Client: The target is an acyltransferase from Flavobacteriales, perhaps only one domain of it.
Target sequence: MFPQNIILGDYVYLGPGGMINAMGGVEICTGTIIGPNFLILSANHNFNSKKLVPYDETHILKKVTIGVGCWIGANVILTPGTTIGKGVIIGAGAVVSGIIPDYSIVVGNPAKIIKQRDKEQFDLLISQEAYYLKSKNGGIIKPNFDGI
The binder is a 94-residue minibinder.
Starting binder sequence: DGERMARSIASVLRILFDQAFIQGEGMSVDITFGTSDDEAARRFNAEMSALTARLAAASDREEGDRILEEQLAAVERFARSSDFDYFTVRIRRV

Consultant: Everything we say here about structure and binding comes from a prediction model, not from measurement, and real binding may differ.

Client: Take Q23->G + S59->G + V89->I + I91->R on the binder. Q23, on helix 1, packs against target Y13, and loop residue S59 grazes F145. On strand 2, V89 pairs backbone to backbone with target I20, while I91 does the same with G17 and G18 and rests its side chain on L14 and F38. Which is predicted to bind more tightly, this variant or the starting design?

Consultant: The starting design, by a wide margin in the predictions, so it remains the reference. The model finds no dependable placement for the variant. One likely factor is I91->R, which puts a charge where a greasy side chain met L14 and F38, but four swaps came together and none can be singled out.

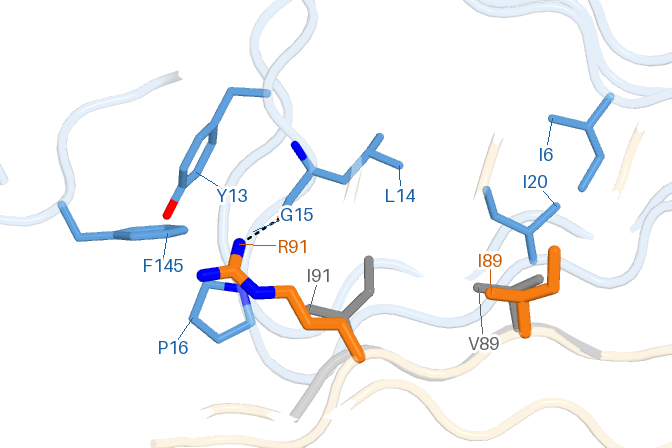
Binder swaps I91->R and V89->I, old side chains gray and new ones orange, with target residues I6, Y13, L14, G15, P16, I20 and F145 in blue. In every panel, a dashed line is a polar contact in that particular model; the description keeps to bonds found in a majority of the models.

Client: Next, S8->T + R61->Q + F87->D, again on the starting design. S8 on helix 1 packs on target I6 and its side chain hydrogen-bonds to I6's backbone. R61 on helix 3 only brushes F145. F87 on strand 2 packs on Q4, I6 and A22. How does predicted affinity change?

Consultant: It falls steeply, and the starting design stays in place. The interface is no longer modelled with any certainty. F87->D probably hurts, since a small, negatively charged side chain replaces a large aromatic one beside I6 and A22, though the other two swaps may contribute.

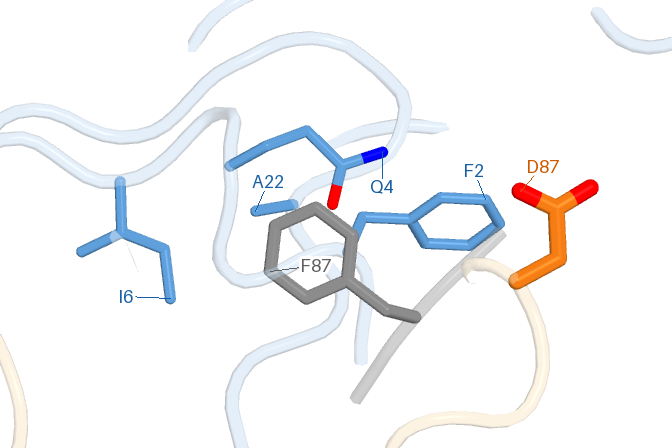
Binder swap F87->D beside target residues F2, Q4, I6 and A22.

Client: What about A58->L + D85->H + I91->L + R92->I? A58, in a loop, touches F145 lightly. D85 on strand 2 hydrogen-bonds to target Q4 through its own backbone, I91 is the residue over L14 and F38, and R92 skims G17. Does this design lose predicted affinity?

Consultant: Yes, a great deal, and nothing is carried forward. Again the model cannot settle the binder on the target. Leucine is as greasy as isoleucine but branches differently, so position 91 may be sensitive to shape as well as polarity. With three other swaps present, that is only a possibility.

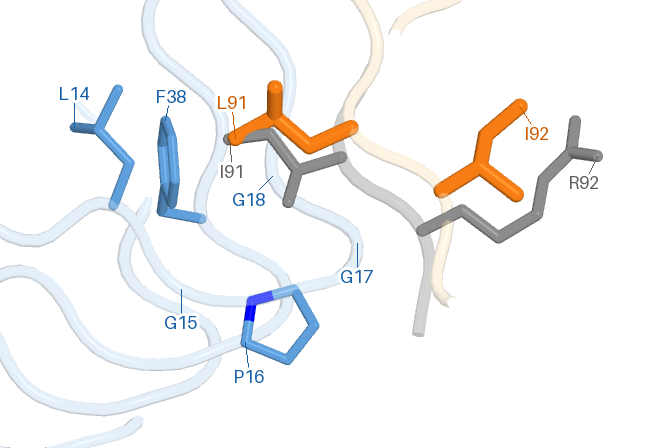
Binder swaps I91->L and R92->I near target residues L14, G15, P16, G17, G18 and F38.

Client: Now S11->R + F21->H + F84->I. S11 on helix 1 lies lightly against target I6 and L8. F21, on the same helix, packs on P143 and F145, and loop residue F84 just reaches Q4. How would you characterise the effect on binding?

Consultant: Unfavourable: binding is predicted to suffer, though less drastically than in the earlier designs. The starting design still leads. R11 actually gains side-chain hydrogen bonds to the backbones of L8 and G9 and a salt bridge with D10, and H21 still packs on P143 and F145. I84 loses the touch on Q4, and I15 no longer packs on V12. Those small losses don't clearly explain the drop.

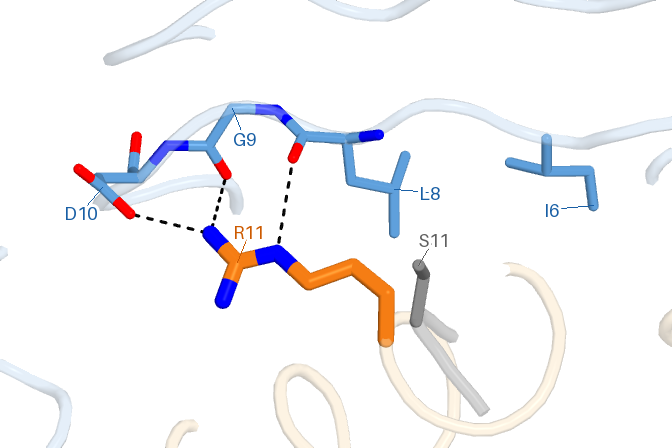
Binder swap S11->R near target residues I6, L8, G9 and D10.

Client: A smaller change, then: S59->N + I91->V. S59 grazes F145, and I91 packs on L14 and F38 while its backbone pairs with G17 and G18. Is this a stronger or a weaker candidate?

Consultant: Much weaker, according to the predictions, so the reference is unchanged. The binding pose becomes unreliable. Valine is slightly smaller than isoleucine and may fill the space by L14 and F38 less well, but S59->N came along with it.

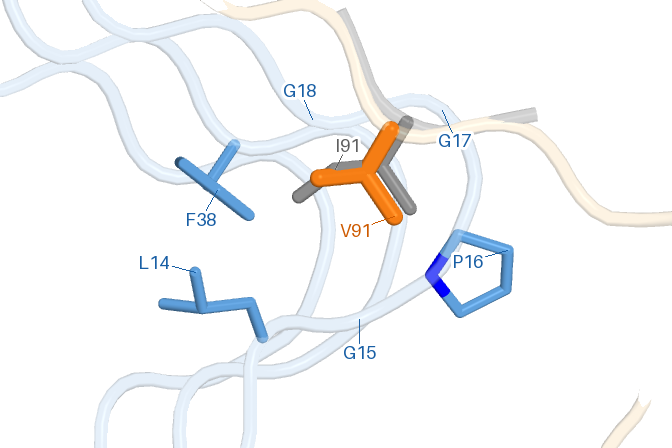
Binder swap I91->V near target residues L14, G15, P16, G17, G18 and F38.

Client: Consider F17->S + T88->M. F17 is on helix 1 with no lasting contact to the target; T88 on strand 2 packs on M19. Which binds more tightly in the predictions, the variant or the best design so far?

Consultant: The variant does, and both swaps are carried forward. M88 now packs on target N21 instead of M19, while S17 still makes no target contact. Methionine's longer side chain may offer more surface for packing than threonine's, but the predicted gain belongs to the pair.

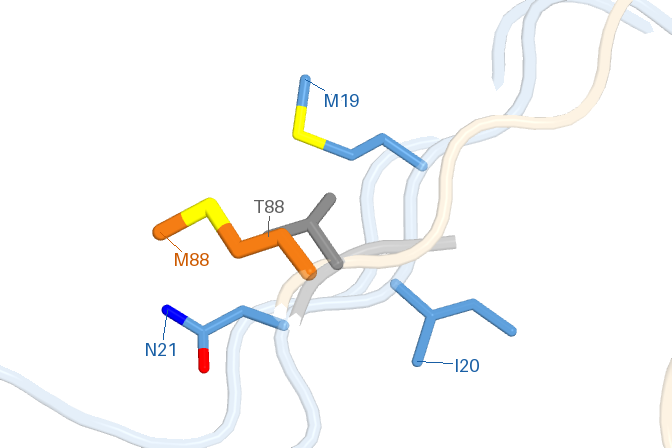
Binder swap T88->M beside target residues M19, I20 and N21.

Client: On that new best, try I15->V + E25->P + D85->E + V89->T. I15 on helix 1 packs on L8 and V12. E25, in a loop, packs on and hydrogen-bonds to Y13. D85 and V89 make backbone hydrogen bonds to Q4 and I20. What happens to predicted affinity?

Consultant: It drops heavily, and the best design so far holds. No trustworthy interface is modelled. Proline lacks the carboxylate that let E25 hydrogen-bond to Y13, which may matter, but four simultaneous swaps leave the cause open.

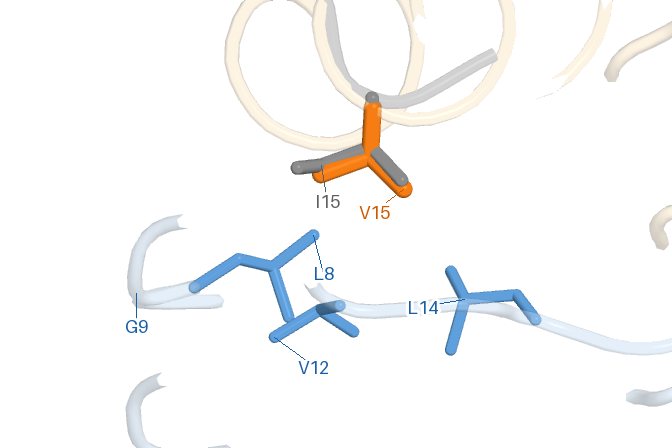
Binder swap I15->V near target residues L8, G9, V12 and L14.

Client: And E25->D + F87->K + M88->R? E25 contacts Y13 as before, F87 packs on Q4 and A22, and the newly carried M88 packs on N21. Does this one lose affinity?

Consultant: Yes, a large loss is predicted, and the swaps are dropped. The model gives no firm position for the binder. Two positive charges replace two nonpolar side chains on strand 2, a plausible cause, although E25->D cannot be excluded.

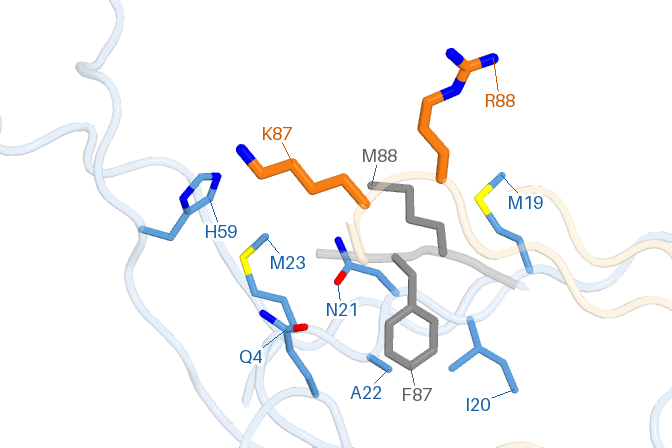
Binder swaps F87->K and M88->R, with the variant laid onto the earlier design's pose, near target residues Q4, M19, I20, N21, A22, M23 and H59.

Client: S11->R returns, now with M27->Y + T52->S. In the best design so far, S11 packs on L8, M27 on strand 1 packs on P16, and T52 on helix 2 has no steady target contact. What is the effect on binding?

Consultant: Favourable: binding is predicted to improve, and all three swaps are kept. R11 hydrogen-bonds to the backbones of L8 and G9, packs on L8 and forms a salt bridge with D10. Y27 keeps P16 and adds a hydrogen bond to Y13. I22 also gains packing on L133, while E25 loses its packing on Y13. The added polar contacts are a reasonable explanation, shared between R11 and Y27.

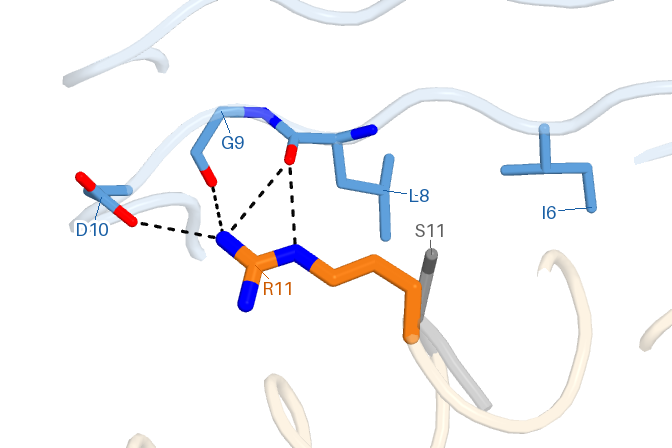
Binder swap S11->R near target residues I6, L8, G9 and D10.

Client: How about Y27->R + V89->K + R90->V + R93->D? Y27 holds Y13 and P16, V89 pairs with I20 through its backbone, and on the same strand R90 packs on M19 and R93 on P16. Stronger or weaker?

Consultant: Far weaker, the model suggests, so Y27 and the others stay. The variant has no reliable pose. Arginine at 27 gives up the aromatic ring that packed on P16, one possible reason among four swaps.

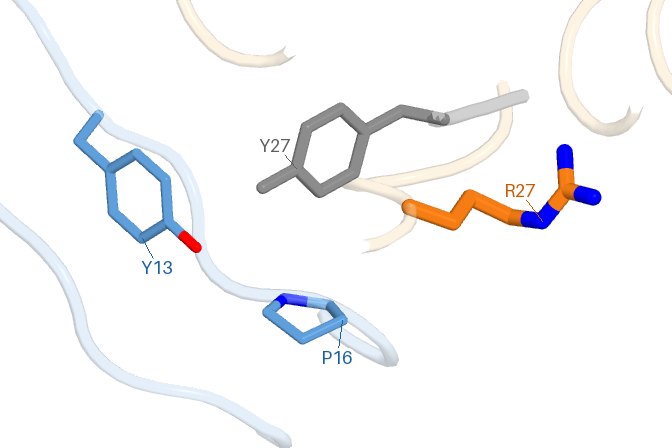
Binder swap Y27->R beside target residues Y13 and P16.

Client: Then Y86->S + I91->Y, both on strand 2. Y86 packs on M23; I91 packs on L14 and F38 and pairs with G17 and G18. Which is predicted to bind better, this or the best design so far?

Consultant: The best design so far, very clearly. The variant's interface can't be modelled with confidence. Serine is too small to replace tyrosine's packing on M23, and tyrosine may be too bulky for isoleucine's place; the predictions don't separate the two.

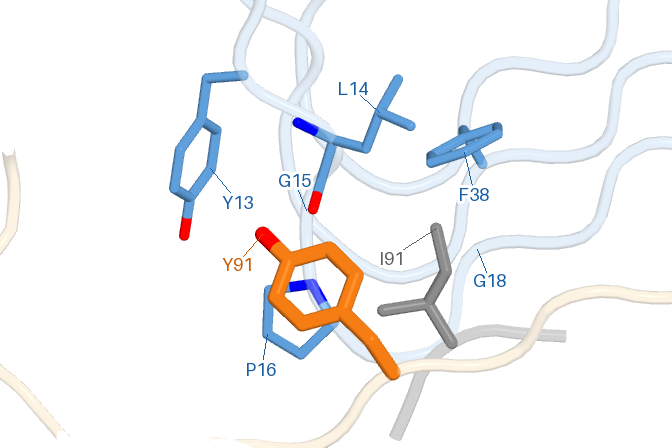
Binder swap I91->Y, with the variant laid onto the earlier design's pose, near target residues Y13, L14, G15, P16, G18 and F38.

Client: Next, R11->M + Q19->V + E25->A. R11 has the bonds to L8, G9 and D10. Q19 on helix 1 packs on Y13 and its side chain hydrogen-bonds to L14's backbone. E25 now only brushes Y13. How does predicted affinity respond?

Consultant: It falls by a large amount, and none of the swaps is kept. No secure pose emerges. Methionine and valine cannot replace the hydrogen bonds made by the R11 and Q19 side chains, which probably matters, though the shares are unknown.

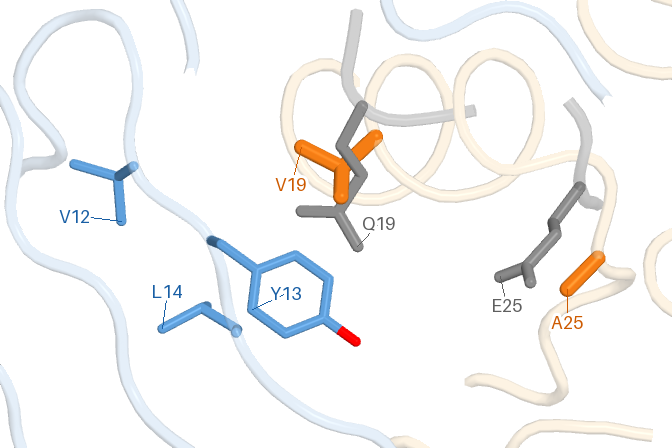
Binder swaps Q19->V and E25->A near target residues V12, Y13 and L14.

Client: What of L16->Y + I22->R, both on helix 1? L16 lightly touches L14, and I22 packs on L133, K136 and N137. Is affinity lost?

Consultant: Yes, severely, in the predictions, so the reference stands. The binder's placement becomes uncertain. I22->R brings a positive charge towards the positively charged K136, a likely penalty, but L16->Y may share the blame.

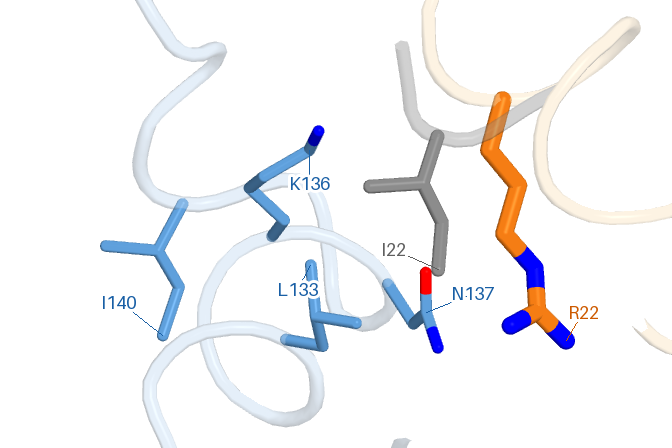
Binder swap I22->R near target residues L133, K136, N137 and I140.

Client: Now R4->I + V12->W + R61->L + D85->S. On helix 1, R4 packs on Q4 and N5, and V12 on I6. R61 has no steady contact, and D85 bonds to Q4 through its backbone. What is the effect?

Consultant: Strongly unfavourable, as predicted, and the best design so far is unchanged. The model cannot place this variant dependably. Tryptophan is far larger than valine and may not fit beside I6, though the four swaps can't be untangled.

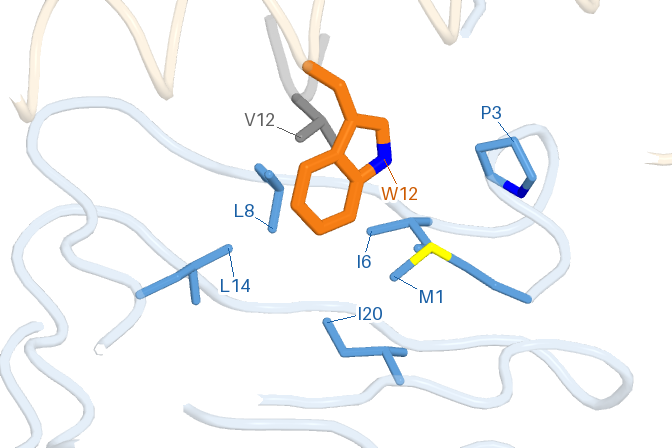
Binder swap V12->W near target residues M1, P3, I6, L8, L14 and I20.

Client: Finally, R4->E + I15->S + Y86->W + V89->I. R4 packs on Q4 and N5, I15 on L8, V12 and L14, and Y86 on M23, while V89 pairs with I20. Stronger or weaker?

Consultant: Stronger, it is predicted, and all four are carried forward. E4 packs on F2 and N5, W86 keeps M23, and I89 keeps the backbone pairing with I20. S15 barely reaches L8 and V12, and R11 shifts its hydrogen bonding from the backbones of L8 and G9 to that of I6. The contacts don't show which swap helps; W86's larger aromatic surface is one candidate.

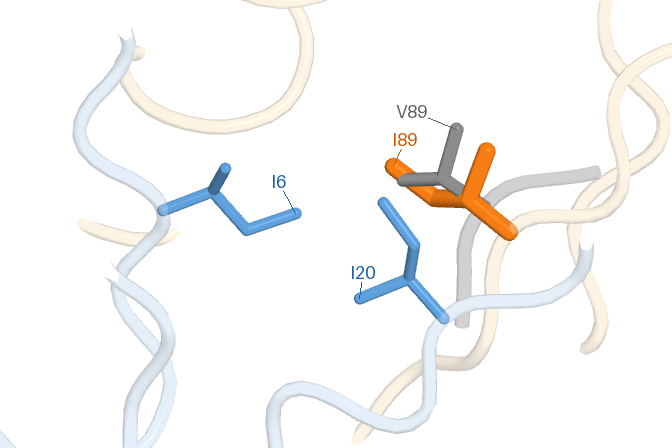
Binder swap V89->I near target residues I6 and I20.

Client: So which design finishes on top?

Consultant: This last one, predicted to bind far better than the starting design. It combines F17->S, T88->M, S11->R, M27->Y, T52->S, R4->E, I15->S, Y86->W and V89->I.
Final binder sequence: DGEEMARSIARVLRSLSDQAFIQGEGYSVDITFGTSDDEAARRFNAEMSALSARLAAASDREEGDRILEEQLAAVERFARSSDFDWFMIRIRRV

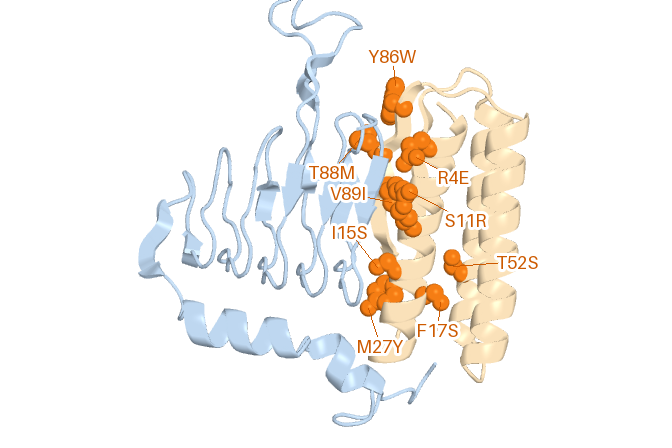
The whole final complex, target pale blue and binder pale orange, with the side chains that differ from the start as orange spheres.

Client: What does this target want from a binder?

Consultant: The predictions favour a strand and a helix working together. On strand 2, backbone pairing with target G17, G18 and I20 goes with nonpolar side chains: isoleucine at 91 over L14 and F38, phenylalanine at 87 by I6 and A22, methionine at 88, and an aromatic at 86 on M23. Arginine, leucine, valine and tyrosine at 91 all came with large predicted losses, always alongside other swaps. Position 89 accepts isoleucine in the final design, though the same swap also appeared in a failing group.

On helix 1, the predictions favour polar side chains that can reach exposed backbone: S8 to I6, Q19 to L14, and R11 to I6 or to L8 and G9. R11 appeared in one weaker and one stronger group, so its benefit depends on its company or is still unproven. I22 suits the patch at L133, K136 and N137, V12 sits against I6, and position 15 tolerates serine. On strand 1, tyrosine at 27 both packs on P16 and bonds to Y13.

What to avoid, with the doubt that grouped swaps leave: charges at 87, 88 or 91, a positive charge at 22 near K136, and oversized side chains at 12.